Changes to a minibinder against dephospho-CoA kinase

The target is dephospho-CoA kinase from Thermotoga maritima: MVIGVTGKIGTGKSTVCEILKNKYGAHVVNVDRIGHEVLEEVKEKLVELFGGSVLEDGKVNRKKLAGIVFESRENLKKLELLVHPLMKKRVQEIINKTSGLIVIEAALLKRMGLDQLCDHVITVVASRETILKRNREADRRLKFQEDIVPQGIVVANNSTLEDLEKKVEEVMKLVWEKRE

The starting binder is: SEEETRRRTRREARELAEDILEAVDDVEERVQIAYGQIEKYAARPDATPDTVFIFMAVVVEVFMDALDDDEEDAAFIFMLALALLLREFEEAQQ

Co-folded model of the target and the binder:
Amino acid sequence: MVIGVTGKIGTGKSTVCEILKNKYGAHVVNVDRIGHEVLEEVKEKLVELFGGSVLEDGKVNRKKLAGIVFESRENLKKLELLVHPLMKKRVQEIINKTSGLIVIEAALLKRMGLDQLCDHVITVVASRETILKRNREADRRLKFQEDIVPQGIVVANNSTLEDLEKKVEEVMKLVWEKRE
Amino acid sequence: SEEETRRRTRREARELAEDILEAVDDVEERVQIAYGQIEKYAARPDATPDTVFIFMAVVVEVFMDALDDDEEDAAFIFMLALALLLREFEEAQQ
Repeated sequence: MVIGVTGKIGTGKSTVCEILKNKYGAHVVNVDRIGHEVLEEVKEKLVELFGGSVLEDGKVNRKKLAGIVFESRENLKKLELLVHPLMKKRVQEIINKTSGLIVIEAALLKRMGLDQLCDHVITVVASRETILKRNREADRRLKFQEDIVPQGIVVANNSTLEDLEKKVEEVMKLVWEKRE
Repeated sequence: SEEETRRRTRREARELAEDILEAVDDVEERVQIAYGQIEKYAARPDATPDTVFIFMAVVVEVFMDALDDDEEDAAFIFMLALALLLREFEEAQQ
């Protein structure tokens, strides 16, 4: 079973992932590390496409790559066509080789098309009041709070860790029963 | 003019990116906010593939200047997500 976990700033989605890891034995997939690994796998192809200036000391330099890729829409498209399919393939390979519960934690889960690999998605939400209580300097961050349409099952994290754990337990009962 | 439009787009994108960097320290939060703001920009009636691309490019430039490349994998994921956004935008424009 593959569960995607996403959520807005300050909602505690990583806490949900820790609960899934510690209580349900979830294997957590780190999408950022997969991106790093794919870049290094294809660094010779990146040099063919964009030139040797994308490397520094034999490693891909992300700042230099960004500068070249964002010179044109065509360059941005070349990068996406090379890398995005390989990332999805790598995530699928991990899914195929891993027994039990897999959790994909990503801030940009849907935007990267990784939600398509999930059986269920959990969107972690929190009230404005809860976010401010947890970070008193968050006033400036709240001007950027957007109307995000929650995907999948919504889990509200507005109370204690024990309350959150109970809500995660309720979600897990639902998803196991739906498998039947 | 097109030159005036591109100049305004760059200025708006830079101001947004700098505001995000000042308000938020965490790279994952920064990219999530920036993506949402770029989606908002792309939803404007006067947005074009060129202005959306310029907006993205300036935001990425500002973020990458502020981040250490060898420690920040989240910025790369952000770049890929922007590439997909632009493709979807272009397909919708016909």

All structures and binding effects here are computed predictions, not measurements.

Round 1 changes Gln32 to Leu and Lys40 to Arg in binder helix 2, and Ile77 to Leu and Ala83 to Gly in helix 4. Ile77 touches target Val31, Asp32, Met87 and Met112. Were the binder to take on these changes, the predicted result would be similar binding, so the start remains the parent sequence. Leu77 loses both target methionines, while Arg40 forms salt bridges to target Glu146 and Asp147, possibly compensating.

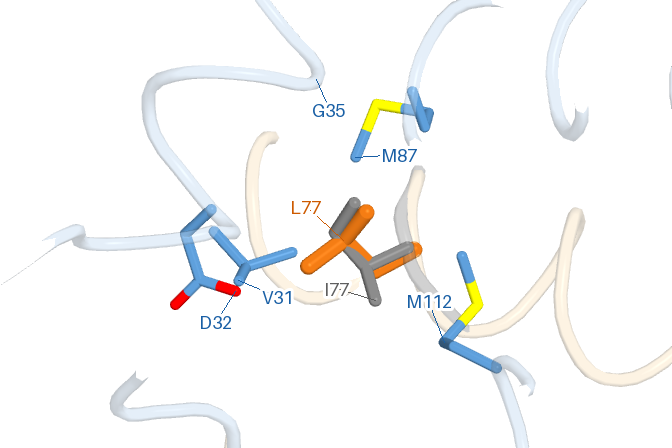
Ile77 to Leu, old side chain gray and new orange, with target Val31, Asp32, Met87 and Met112 in blue. Dashes in these pictures mark polar contacts in a single prediction; some don't hold up in repeat predictions, and the text doesn't count them.

Round 2 changes Asp65 to Asn in helix 3 and Leu85 to Gln in helix 4, where neither holds a lasting contact. The variant is set against the parent sequence, and its predicted binding is indistinguishable. The replacements also stay clear of the target, probably explaining the result, and neither is kept.

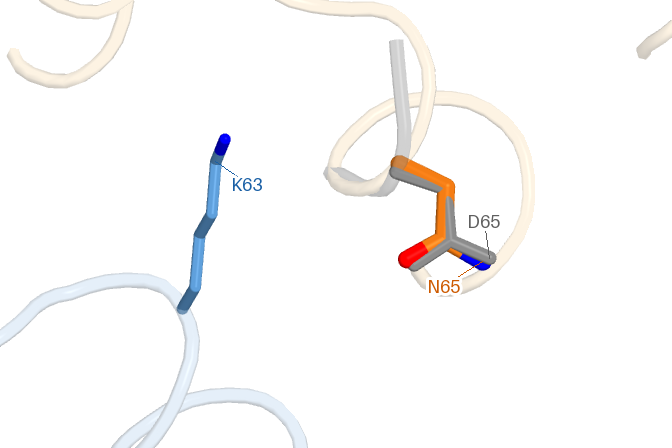
Asp65 to Asn, with target Lys63.

Round 3 changes Met64 to Glu in helix 3 and Leu84 to Ile in helix 4. Met64 meets target Arg62, Lys63 and Ala66, and Leu84 meets target Glu80, His84 and Met112. So, the variant versus the parent sequence: they are predicted to bind alike, and the parent stays. Ile84 keeps the same partners, and Glu64 trades target Arg62 for a backbone hydrogen bond with Lys63, apparently an even exchange.

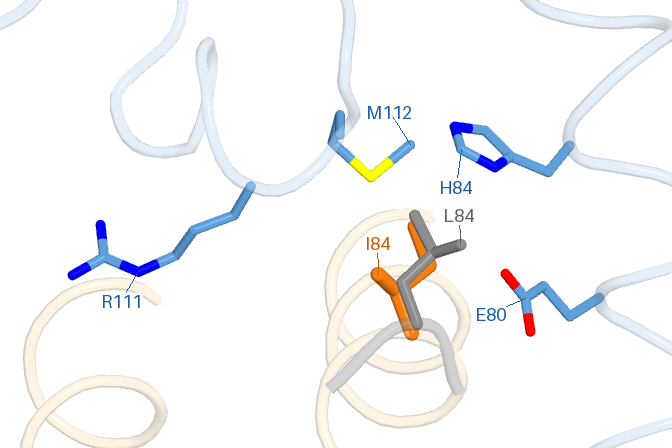
Leu84 to Ile, with target Glu80, His84 and Met112.

Round 4 changes Ala23 to Glu, Gln32 to Glu, Asp69 to Glu and Ala74 to Ser. Ala23, in helix 1, touches target Arg140, and Gln32 hydrogen bonds to the target Gly7 backbone. Predicted binding resembles that of the parent sequence, which stays. Glu23 pairs with target Arg140 and Lys143, and Glu32 with target Lys13. The cost of stripping water from these charges may cancel their attraction.

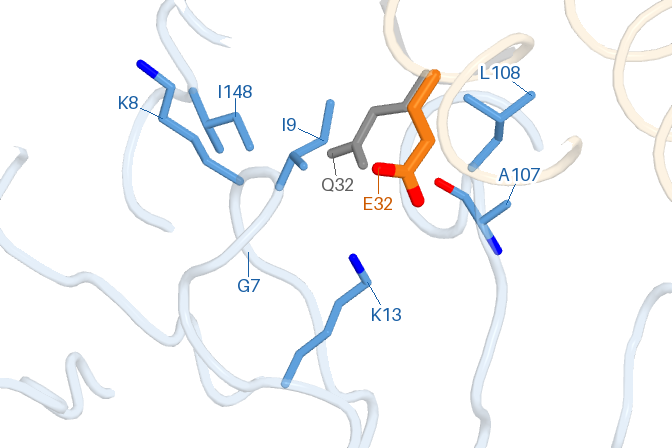
Gln32 to Glu, with target Gly7, Lys13 and Ala107.

Round 5 changes Ile20 to Asn, Gln32 to Trp, Gln37 to Tyr and Met64 to Gln. Ile20 and Gln37 reach target Phe144 from helices 1 and 2. Were the binder to adopt these, no shift in binding would be expected, and none is kept. Trp32 spreads over target Lys8, Ile9, Ala107, Leu108 and Ile148, but its lost hydrogen bond and the reduced contact at binder position 64 may offset that.

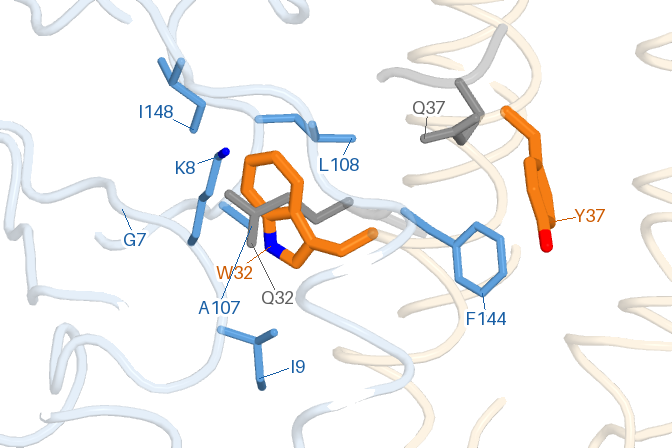
Gln32 to Trp and Gln37 to Tyr, with target Ile9, Leu108, Phe144 and Ile148.

Round 6 changes Val24 to Trp in a loop and Phe53 to His in helix 3. Val24 touches target Arg141, and Phe53 lies along target Phe70 through Arg73 and Leu76. Set against the parent sequence, the variant shows equivalent predicted binding and is dropped. His53 loses target Leu76 but hydrogen bonds to the Phe70 backbone, and Trp24 adds target Phe144. A polar ring seems tolerable in this combination.

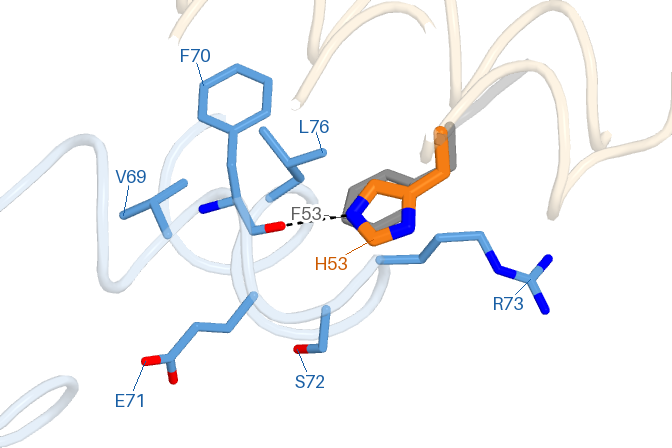
Phe53 to His, with target Phe70, Arg73 and Leu76.

Round 7 changes Asp19 to Met and Glu22 to Tyr in helix 1, and Ala81 to Glu and Leu86 to Phe in helix 4. Asp19 and Glu22 pair with target Lys143 and Arg140, Ala81 grazes target Leu108 and Met112, and Leu86 meets target Arg73. So, variant versus parent sequence: the variant is predicted to bind more weakly and is discarded. Both salt bridges vanish, and Glu81 presses a charge against nonpolar side chains. Either could be responsible.

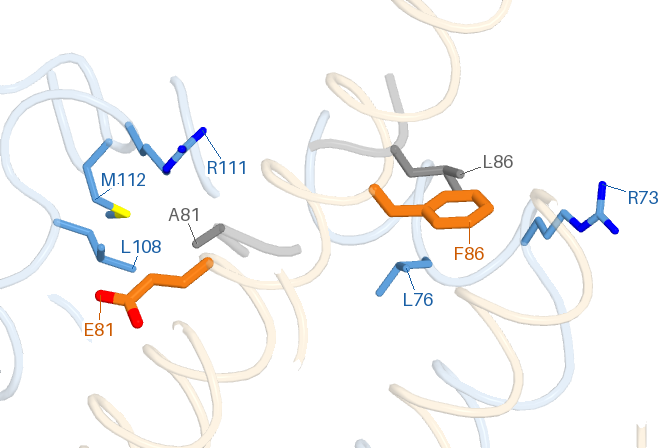
Ala81 to Glu and Leu86 to Phe, with target Arg73, Leu76, Leu108 and Met112.

Round 8 changes Ile33 to Phe, Pro49 to Ala, Asp65 to Asn and Ala83 to Gly. Ile33, in helix 2, touches target Ile9 and Phe144, and Ala83 touches target Leu76 and Glu80. Modelled binding matches that of the parent sequence, which stays. Phe33 reaches target Arg141, Phe144 and Gln145, while Gly83 gives up packing and may loosen its helix, perhaps masking a gain.

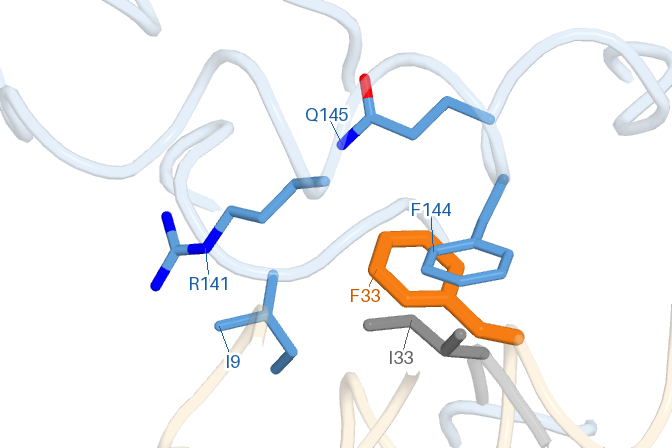
Ile33 to Phe, with target Ile9, Arg141, Phe144 and Gln145.

Round 9 changes Val24 to Trp, Tyr35 to Ala, Val60 to Arg and Ile77 to Val. Tyr35, in helix 2, rests on target Leu108 and Arg111, and Val60, in helix 3, on target Phe70. Were the binder to take these on, predicted binding would hold level, so the parent stays. Ala35 loses target Leu108 and Val77 loses target Met87, but Arg60 keeps Phe70 and Trp24 covers more surface, which may balance the losses.

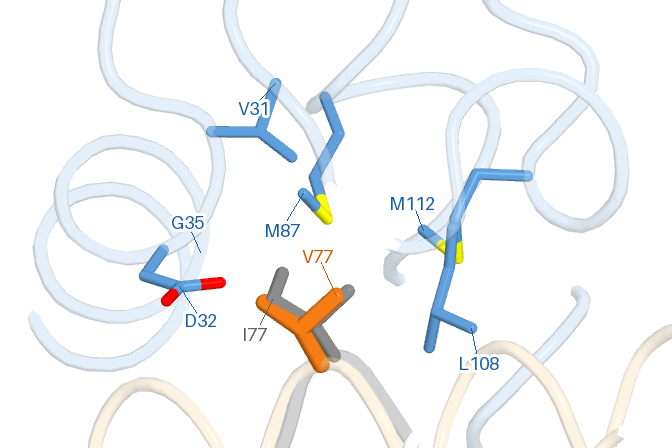
Ile77 to Val, with target Val31, Asp32, Met87 and Met112.

Round 10 changes Tyr35 to Trp, Phe53 to Glu, Val60 to Ser and Ile77 to Leu. Phe53 and Val60 both cover target Phe70. The variant is set against the parent sequence, and its predicted binding is far inferior, so it is dropped. Glu53 retains only target Arg73, Ser60 puts a small polar group beside target Phe70, and Leu77 shifts to target Leu108. Lost hydrophobic cover is a likely cause, though no change is isolated.

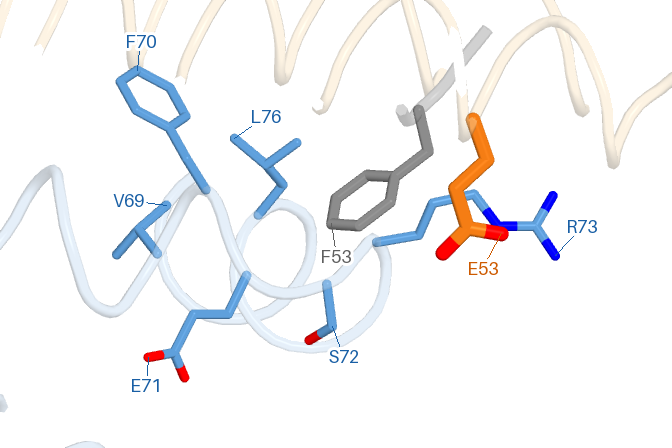
Phe53 to Glu, with target Phe70, Arg73 and Leu76.

Round 11 changes Pro49 to Ala in helix 3 and Asp69 to Glu in helix 4. Pro49 skims target Arg73, and Asp69 has no regular partner. So, variant versus parent sequence: computed binding is about the same, and the parent stays. Ala49 settles against target Arg73 and Glu69 brushes target Arg62, contacts probably too peripheral to matter.

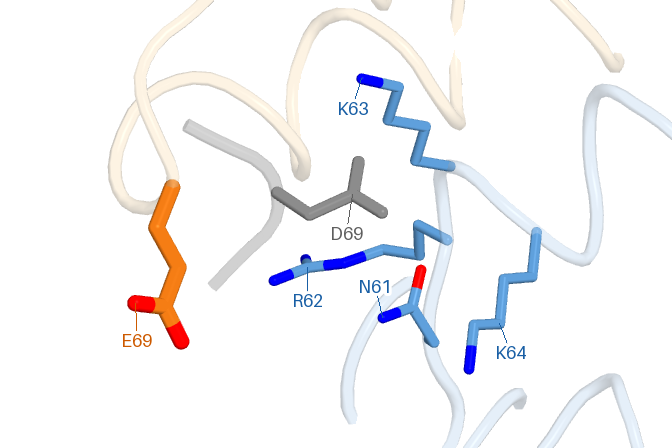
Asp69 to Glu, with target Arg62 and Lys63.

Round 12 changes Asp19 to Glu, Ala23 to Ser, Glu72 to Gly and Ile77 to Met. In helix 4, Glu72 grazes target Arg62 and Ile77 sits against target Met87 and Met112. Predicted binding resembles that of the parent sequence, and nothing carries forward. Met77 keeps the isoleucine's partners, Glu19 still pairs with target Lys143, and Gly72 forms a backbone hydrogen bond with target Arg62. Largely preserved chemistry may explain the tie.

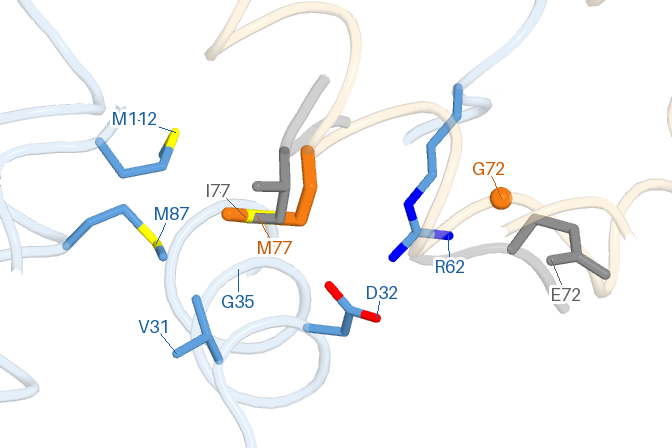
Ile77 to Met and Glu72 to Gly, with target Val31, Arg62, Met87 and Met112.

Round 13 changes Asp25 to Glu in a loop, Glu28 to Asp in helix 2, and Leu80 and Leu84 to Ile in helix 4. Glu28 lies near target Asp32, and Leu80 touches target Leu79, Val83 and Met112. Were the binder to take on this set, the predicted result would be improved binding, and it becomes the parent sequence. Ile80 adds target His84, Ile84 keeps its partners, and binder Asp73 gains a hydrogen bond to target His36. Since Glu25 and Asp28 both sit near like charges, better seating of helix 4 seems the likelier reason.

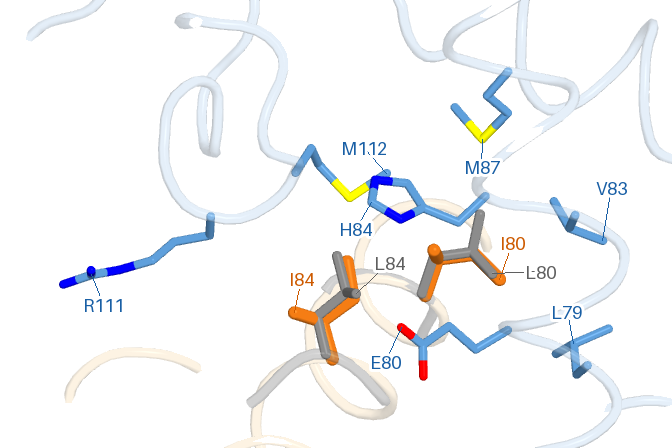
Leu80 to Ile and Leu84 to Ile, with target Leu79, Val83, His84 and Met112.

Round 14 changes Glu22 to Gln, Val60 to Ile, Asp73 to Arg and Phe76 to Ile. In helix 4, Asp73 bonds to target His36 and Arg62, and Phe76 meets target Gly35, Leu39, Leu79 and Val83. Set against the new parent sequence, the variant is indistinguishable in predicted binding and is not kept. Arg73 of the binder loses those bonds, and Ile76 touches only target Leu39 and Arg62. The contacts do not readily explain this tolerance.

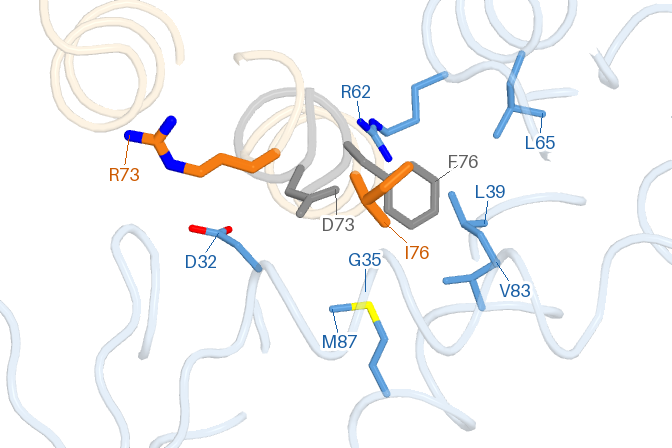
Phe76 to Ile and Asp73 to Arg, with target Asp32, Leu39, Arg62 and Val83.

Round 15 changes Tyr35 to His and Asp69 to Glu. Tyr35 leans on target Leu108 and Arg111, while Asp69 is unengaged. So, variant versus parent sequence: the variant is predicted to bind slightly tighter, and both changes carry forward. His35 keeps the packing and adds a hydrogen bond to target Arg111. This is a plausible source of the gain, as Glu69 finds no partner, although the changes are not separated.

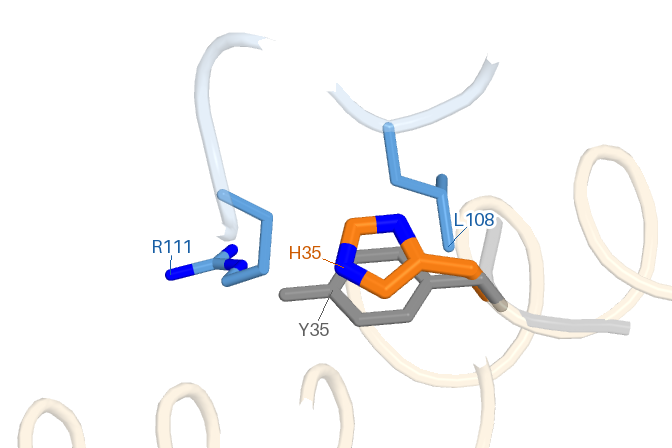
Tyr35 to His, with target Leu108 and Arg111.

Round 16 changes Ile33 to Phe and Met56 to Gln. Ile33 contacts target Ile9 and Phe144, and Met56, in helix 3, skims target Phe70. Predicted binding slightly surpasses that of the parent sequence, and the variant replaces it. Phe33 lies against target Phe144, Gln145 and Ile148, while Gln56 stays marginal. The ring may fill this surface better, but the tie in round 8 suggests that any benefit depends on the accompanying residues.

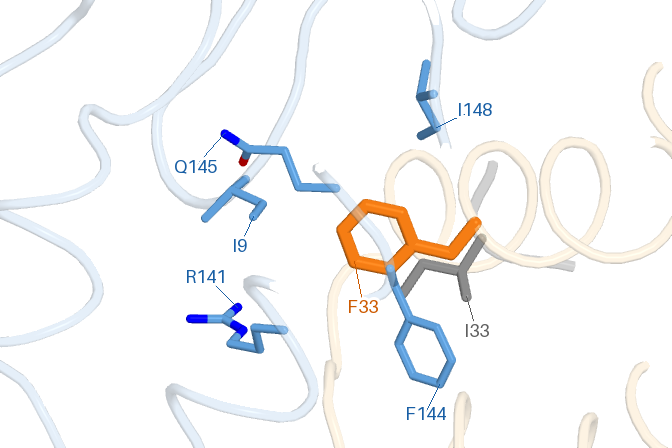
Ile33 to Phe, with target Phe144, Gln145 and Ile148.

Round 17 changes Phe33 to Ala and His35 to Phe. Phe33 covers the surface around target Phe144, and His35 bonds to target Arg111. Were the binder to adopt both, the predicted result would be weaker binding, so the parent stays. Ala33 reaches only target Phe144, and Phe35 keeps its packing but cannot form the hydrogen bond. Either loss may contribute.

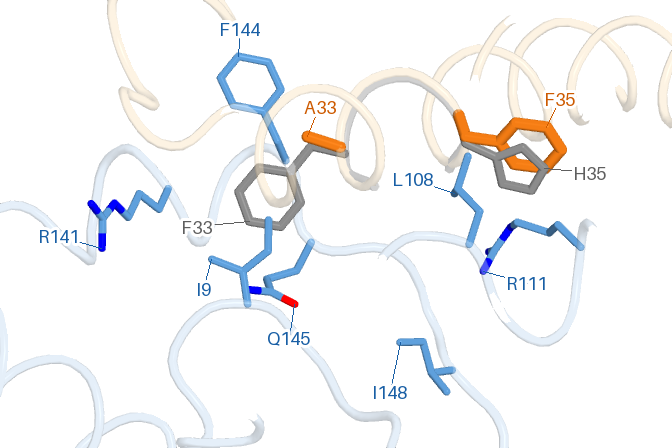
Phe33 to Ala and His35 to Phe, with target Leu108, Arg111, Phe144 and Ile148.

Round 18 changes Ile20 to Trp, Glu22 to Tyr, Val24 to Tyr and Phe53 to Trp. The old residues contact target Phe144, Arg140, Arg141 and the Phe70 to Leu76 stretch, respectively. Set against the parent sequence, the variant has inferior predicted binding and is discarded. Trp20 leaves the target, Tyr22 forfeits a salt bridge, and Trp53 loses target Leu76. Added bulk may displace helix 1, outweighing new hydrogen bonds from Tyr24 and Trp53.

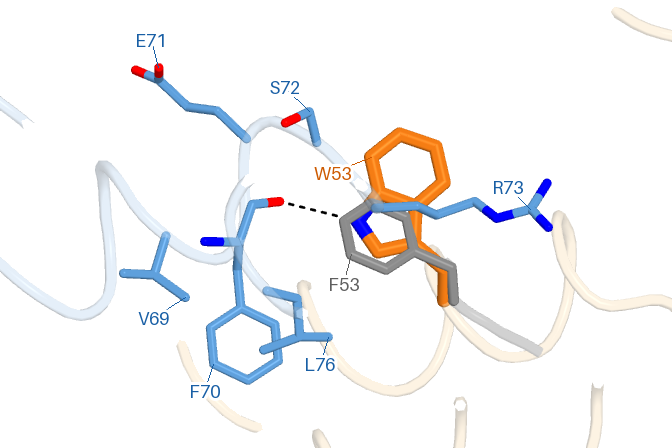
Phe53 to Trp, with target Phe70, Arg73 and Leu76.

The best design comes from round 16 and is predicted to bind far better than the start, with a confidently modelled interface. It carries Asp25 to Glu, Glu28 to Asp, Ile33 to Phe, Tyr35 to His, Met56 to Gln, Asp69 to Glu, Leu80 to Ile and Leu84 to Ile.

Its sequence is: SEEETRRRTRREARELAEDILEAVEDVDERVQFAHGQIEKYAARPDATPDTVFIFQAVVVEVFMDALDEDEEDAAFIFMIALAILLREFEEAQQ

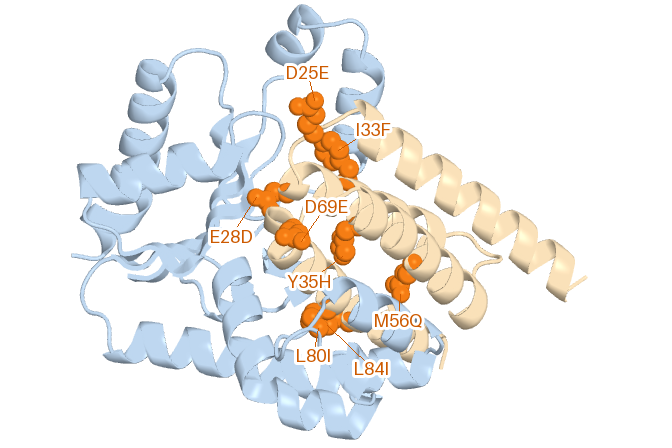
The final complex, target pale blue and binder pale orange, with side chains that differ from the start as orange spheres.

The predictions favor a hydrophobic face on binder helix 4, with Phe76, Ile77, Ile80 and Ile84 covering the target surface around Val83, His84 and Met112. On helix 3, they favor a ring at 53, Phe or possibly His, and a side chain with nonpolar bulk at 60, beside target Phe70. On helix 2, they favor Phe33 against target Phe144 and Ile148, and a hydrogen-bonding His35 at target Arg111. Around these, binder Glu22, Glu29, Glu39 and Glu90 pair with target arginines, though extra salt bridges bring no evident gain.

The features to avoid, each seen only alongside other changes, are an acid at binder position 53 with Ser at 60, an acid at 81, Tyr in place of Glu22, several bulky rings around helix 1, and Ala33 together with Phe35.